Designing a minibinder for a bacterial histidine kinase

The target was a bacterial histidine kinase, or possibly one domain of it: MALILVIDDSTFQRHMIRTMVESAGHHVLEASNGREGLQLLGSKKPDCVLMDLIMPELNGFSMLKTFQGSHSKIPVVIVTADIQQSTYKQCLELGAVAVLNKPLRPDELHKTIQKALGVKDQAA

The starting minibinder was: QERGLSIDELERRAYRAFMRFMRAMMRNEREGRGEEDEEEEERAYRAYSRAYRAFTRALRRQQ

Backbone model:
């Protein structure tokens, strides 16, 4: 049981991700943009962040740097429709604990959240 | 062209396909899997993936 922050600028995509996360028994905070996400990260202290890489107003790589450069140690999982290998490597280099490809699979998402919450898993 | 399919219609199709896949997935997880159940789940996943991509393509074109 954990509190998961979901950052995605698409209402529909956030709802699908929420449905998957709640099916694993976790609670969800939603943010529709990076600014809202940063505010919730500071005020609510979620256990894990699921963040879309591609958002109109702020580059997801920049958001990842911001999250990792803060004093927060909250794990970040990137969710993206971008399937390029260089993107996966860059996210991991910037400190993301995992990168998932859209459309998501619930079993893969559930395992990834467990990894982020501190259960040992295969590293990239 | 994709005449007759609004972005709202594409969204509803994607949501229905998503929910069908979620139901199949969660049922198989609880009850174990037979060969027919695995085939249904895979078909539902493929339908979900197709509907999702159609909706997201339409959404990106609107932007």
């Amino acid at each position: 049981m954990a509190l998961i922050l979901v950052i995605d600028d698409s209402t529909f995509q956030r709802h699908m991700i929420r449905t998957m996360v709640e099916s694993a028994g976790h609670h969800v905070l939603e943010a529709s943009n990076g600014r809202e996400g940063l505010q919730l990260l500071g005020s609510k202290k979620p256990d894990c962040v699921l963040m879309d890489l591609i958002m109109p107003e702020l580059n997801g790589f920049s958001m990842l740097k911001t999250f990792q450069g803060s004093h927060s140690k909250i794990p970040v999982v990137i969710v993206t429709a971008d399937i390029q290998q260089s993107t996966y490597k860059q996210c991991l280099e910037l400190g993301a604990v995992a990168v998932l490809n859209k459309p998501l699979r619930p079993d893969e998402l559930h395992k990834t959240i467990q990894k982020a919450l501190g259960v040992k898993d295969q590293a990239a | 062209q994709e005449r007759g399919l609004s972005i709202d219609e594409l969204e509803r199709r994607a949501y229905r396909a998503f929910m069908r896949f979620m139901r199949a997935m969660m049922r198989n997880e609880r009850e174990g899997r037979g060969e027919e159940d695995e085939e249904e789940e895979e078909r539902a996943y493929r339908a979900y993936s197709r509907a999702y991509r159609a909706f997201t393509r339409a959404l990106r074109r609107q932007q």

All structures and binding effects described here were computed rather than measured, so even the plausible ones remain predictions.

1. The first mutant, Y15H in the binder's first helix, left predicted binding about the same. The starting design could not be placed reliably on the target, whereas the new histidine lay against target Phe12 and hydrogen-bonded to target His15. Those contacts brought no clear advantage, and the starting design remained the incumbent, the best so far.

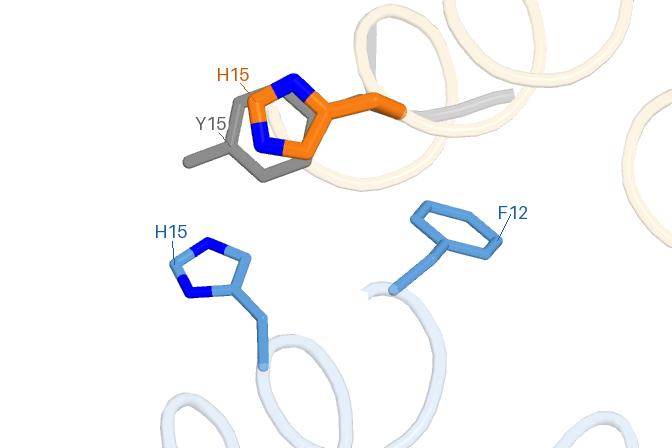
Y15H beside target Phe12 and His15, with the old side chain in gray, the new one in orange and target residues in blue. The close-ups each come from a single predicted structure, whose polar contacts are dashed; the discussion ignores those that don't recur across predictions.

2. F18V, also in the first helix, was predicted to diminish binding and was dropped. Valine is hydrophobic like phenylalanine but has much less reach. With neither version docked convincingly, no particular contact could be blamed.

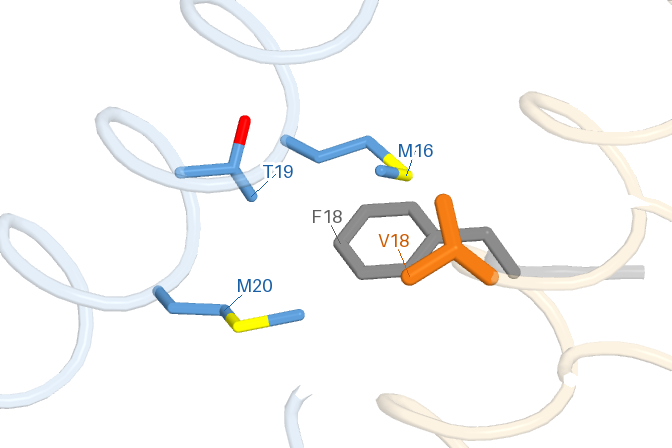
F18V with target Met16, Thr19 and Met20.

3. In the second helix, Y52L made no real difference to the ranking. Trading an aromatic ring and its hydroxyl for an aliphatic side chain left the binding mode just as uncertain, and Tyr52 stayed.

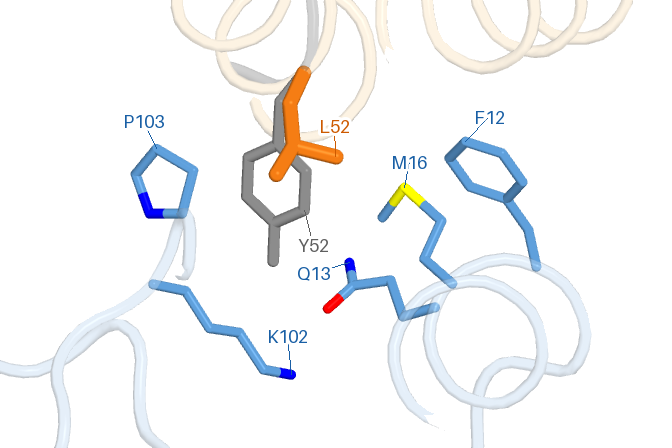
Y52L with target Phe12, Gln13, Met16, Lys102 and Pro103.

4. F21L gave a predicted gain and became the incumbent. The binder now took a defined position, with Leu21 of its first helix resting on target Pro106. Proline offers a small nonpolar surface, which leucine may have fitted more easily than a rigid aromatic ring did.

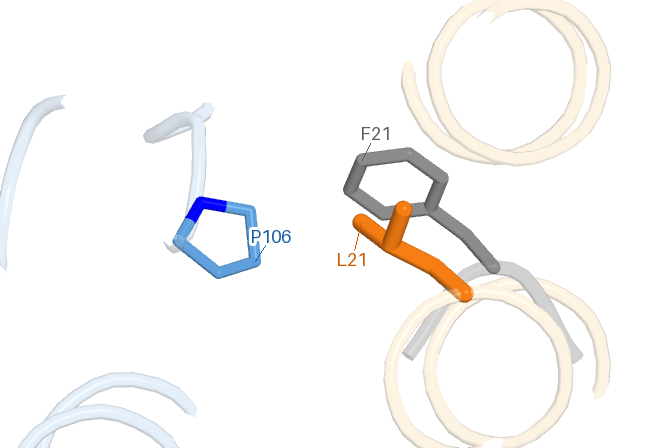
F21L next to target Pro106.

5. With E42A, the binder ranked far worse. Glu42, in the second helix, had formed a salt bridge with target Arg105. Alanine has no charge to offer, and the mutant lacked a reliable placement, suggesting that this ion pair helped to position the binder.

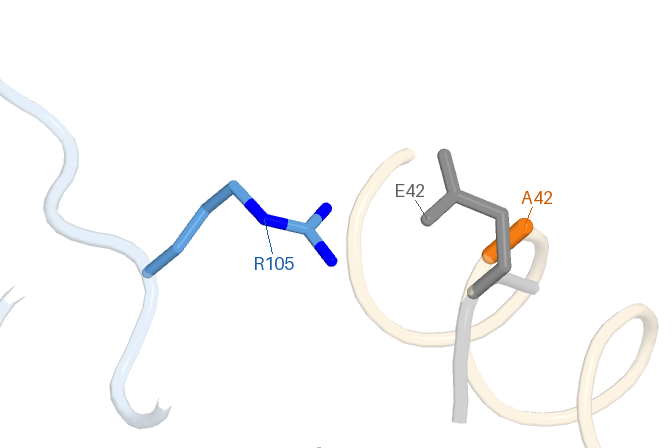
E42A next to target Arg105.

6. L21F/E42D/R53Q brought a large predicted loss. In the incumbent, Leu21 met target Pro106, Glu42 paired with Arg105, and Arg53 in the second helix only grazed Pro103; the mutant had no dependable docking. Aspartate keeps the charge but may have been too short for the salt bridge. Because the favorable Leu21 was also undone, the blame could not be assigned to one replacement.

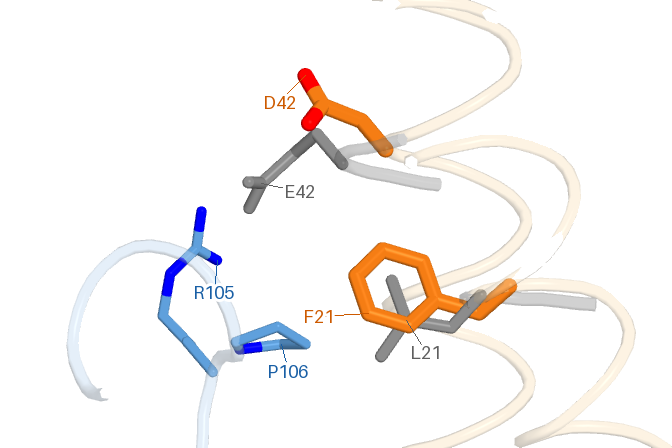
L21F and E42D with target Arg105 and Pro106.

7. M25L/Y52H/F55D was predicted to bind far worse. Met25 in the first helix had covered target Pro106 and His110. In the second, Tyr52 had touched target Phe12, Gln13, Lys102 and Pro103, hydrogen-bonding to Gln13, while Phe55 leaned on Phe12. The mutant's position was unresolved. A carboxylate is a poor partner for a phenyl ring, but any of the three replacements could have contributed.

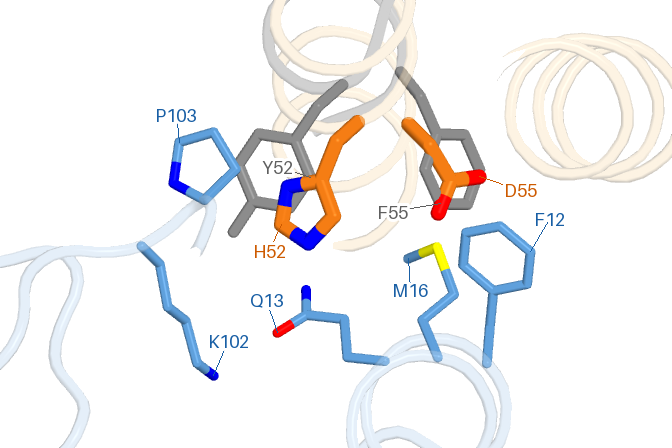
Y52H and F55D with target Phe12, Gln13, Met16, Lys102 and Pro103.

8. F18Y ranked far worse. Binder Phe18 had nestled against Met16, Thr19 and Met20 on a target helix, and adding a single hydroxyl left no credible docked structure. That largely nonpolar patch probably had neither room nor a partner for the hydroxyl. Together with the valine result, this suggested a preference for a ring that is both large and nonpolar.

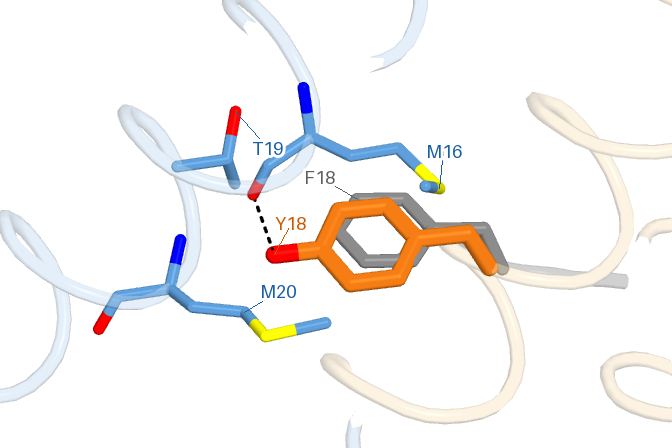
F18Y with target Met16, Thr19 and Met20.

9. For E11F/Y15M/Y48W, the result was a predicted loss. In the first helix, Phe11 touched target Phe12 as Glu11 had, and Met15 kept the tyrosine's contacts with target His15 and Met16. In the second, Trp48 retained the contact with target Pro103 and also reached Phe12 and Met16. The wider contacts did not explain the loss, and the F21L design remained the incumbent.

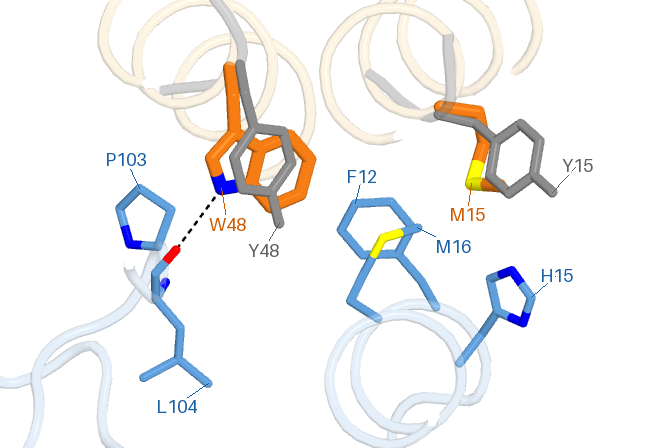
Y48W and Y15M with target Phe12, His15, Met16, Pro103 and Leu104.

10. A14V was predicted to boost binding greatly and was carried forward. Ala14, in the first helix, had touched only target Phe12, while valine reached Met16 as well. Other binder residues adjusted: Tyr15 exchanged target Met16 for Phe12, Tyr48 gained Met16, and Tyr52 lost Phe12. Valine's two extra methyl groups plausibly filled a hydrophobic gap and improved the fit around it.

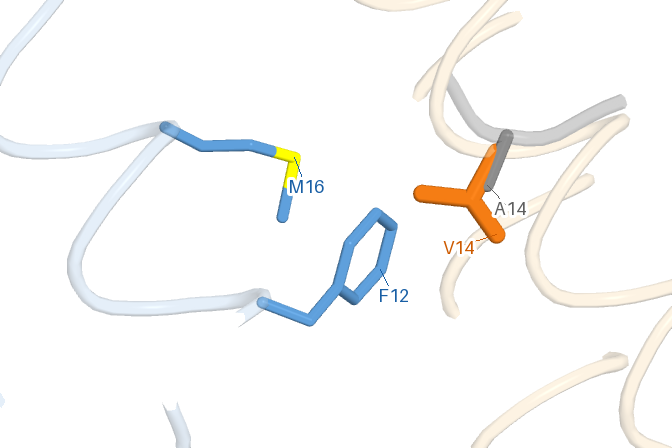
A14V with target Phe12 and Met16.

11. Predicted binding fell sharply with F18Q/L21F/Y48L. Phe18 had contacted target Met16, Thr19 and Met20, Leu21 had met Pro106, and Tyr48 had spanned Met16 and Pro103. The mutant could not be docked with confidence. A polar glutamine seemed ill suited to the methionine patch, although its effect was inseparable from those of the other replacements.

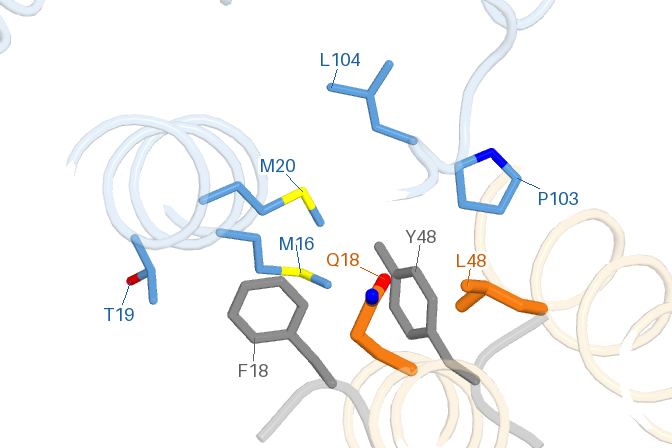
F18Q and Y48L with target Met16, Thr19, Met20, Pro103 and Leu104.

12. L21V/M22E/E29Y, all in the first helix, ranked far worse than the incumbent. Leu21 had rested on target Pro106, Met22 on Thr19 and Met20, and Glu29 had just brushed His110. No clear binding mode survived. Placing a charge against nonpolar surface was one likely cost and shortening residue 21 another, but neither was tested alone.

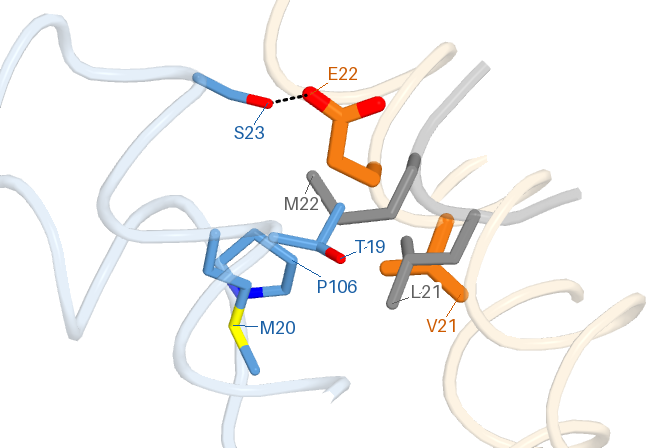
M22E and L21V with target Thr19, Met20, Ser23 and Pro106.

13. A large predicted loss followed Y45Q in the second helix. Tyr45 had lain against target Pro103 and Arg105 and hydrogen-bonded to the backbone of Pro103. Glutamine kept only the Arg105 contact. This target loop seemed to need a broad ring against it, which a slim polar side chain could not supply.

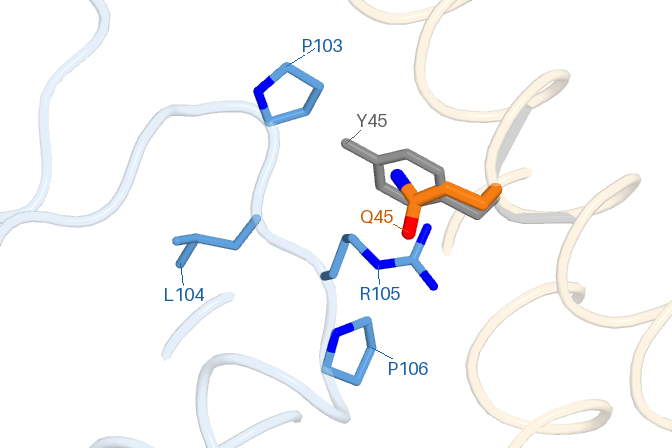
Y45Q with target Pro103, Leu104, Arg105 and Pro106.

14. E2F/Y45W/Y48F ranked better and took over as the incumbent. Residue 2, in a binder loop, made no lasting target contact before or after. Trp45 gave up the backbone hydrogen bond but added target Leu104 to Pro103 and Arg105, while Phe48 kept the contacts with Met16 and Pro103. Broader coverage of the loop may have outweighed the lost bond, though no single replacement could be credited.

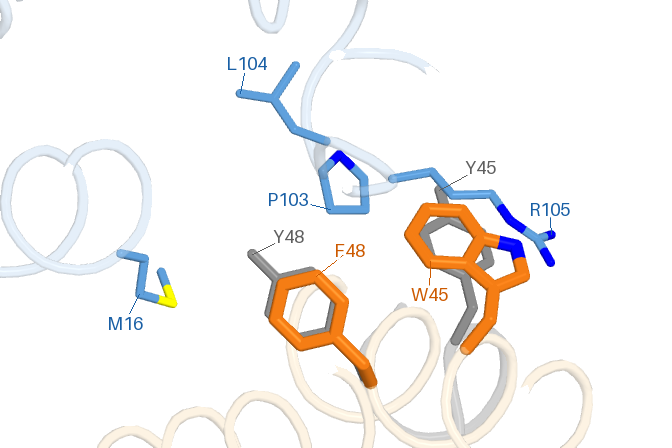
Y45W and Y48F with target Met16, Pro103, Leu104 and Arg105.

15. S6T left predicted binding essentially unchanged and was not kept. Neither serine nor threonine at this binder loop position engaged the target consistently, so the extra methyl group probably had nothing to act on.

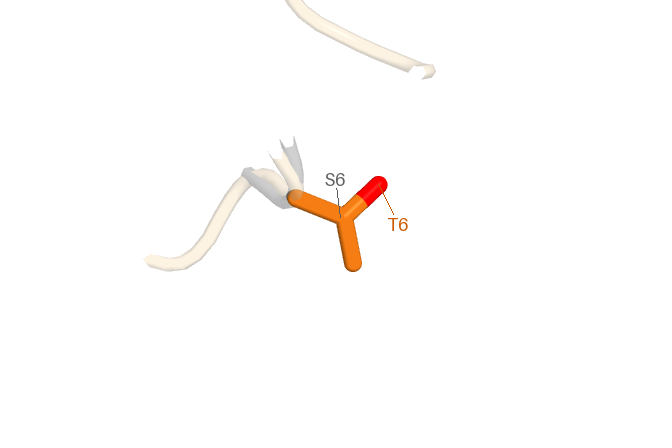
S6T, with no target residue near enough to be drawn.

16. The F48L mutant was predicted to bind worse. Phe48 had bridged target Met16 and Pro103, whereas leucine touched only Pro103. Hydrophobicity alone was apparently insufficient, since leucine could not span the gap between the target's helix and loop. Phe48 stayed.

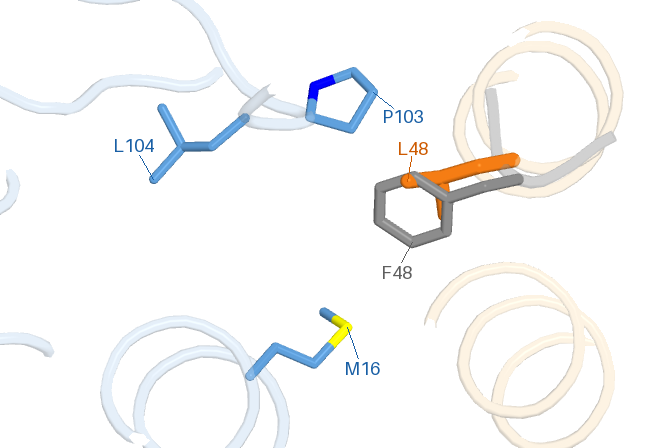
F48L with target Met16, Pro103 and Leu104.

17. D8E/M26R/W45R was predicted to diminish binding severely. In the first helix, Asp8 had no persistent target contact and Met26 only skimmed target Ser23, while Trp45 in the second had covered Pro103, Leu104 and Arg105. The mutant's placement became uncertain. Exchanging that ring for a positive charge near target Arg105 was the likeliest cause, though it was not isolated.

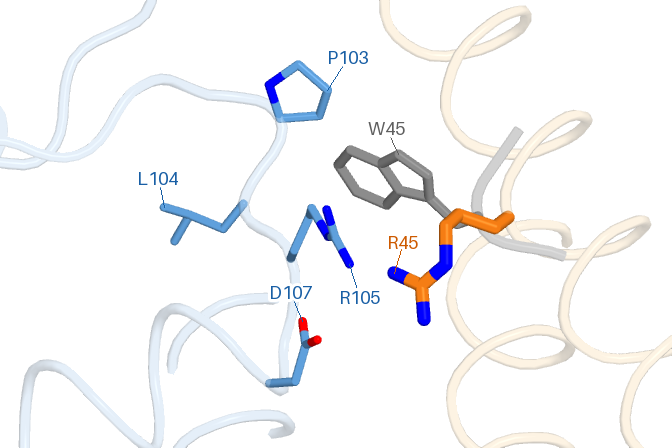
W45R with target Pro103, Leu104, Arg105 and Asp107.

18. M22W ranked far worse. In the incumbent, Met22 fitted among target Thr19, Met20 and Pro106, but with tryptophan no trustworthy complex emerged. The rigid indole was probably too bulky for a space to which flexible methionine could adapt.

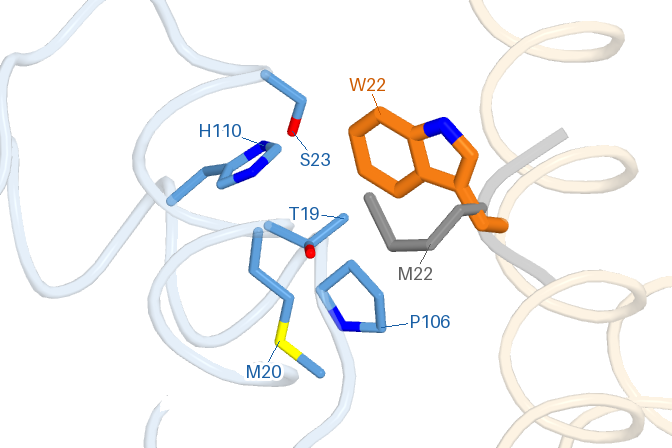
M22W with target Thr19, Met20, Ser23, Pro106 and His110.

The best design was therefore mutant 14, which carried E2F/A14V/F21L/Y45W/Y48F. It ranked far better than the start and had a confidently predicted interface: QFRGLSIDELERRVYRAFMRLMRAMMRNEREGRGEEDEEEEERAWRAFSRAYRAFTRALRRQQ

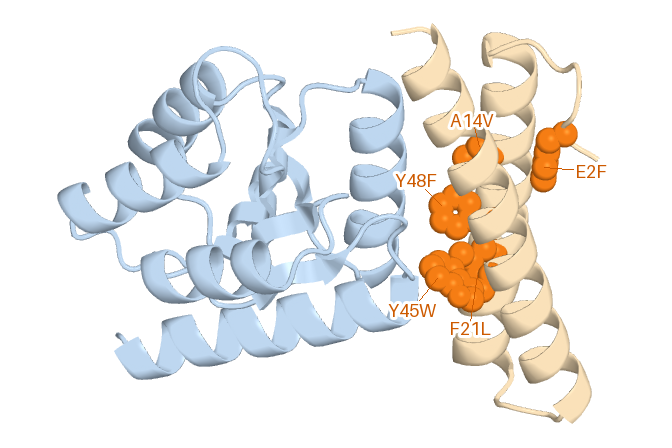
The final complex, with the target in pale blue, the binder in pale orange and side chains that differ from the start as orange spheres.

The predictions favored closely fitted nonpolar side chains across the target's helical face from Phe12 to Met20 and its neighboring stretch from Lys102 to Pro106. On the binder's first helix, that meant valine at 14 against target Phe12 and Met16, phenylalanine at 18 over the methionine patch, leucine at 21 on Pro106, and flexible methionine at 22. On the second, it meant glutamate at 42 to pair with target Arg105, a large aromatic ring at 45 along the loop, and phenylalanine at 48 bridging Met16 and Pro103.

Binder Glu11, Tyr15, Met25, Tyr52 and Phe55 completed the modelled interface, with less evidence of their individual worth. Binder Glu41 sat near the like-charged target Asp107, a possible liability that went untested.

The predictions disfavored removing the acid at 42, putting a small polar side chain at 45, shrinking the rings at 18 or 48, and adding a hydroxyl at 18 or bulk at 22. Charges on the nonpolar contact positions also looked unfavorable, although they were tried only alongside other replacements.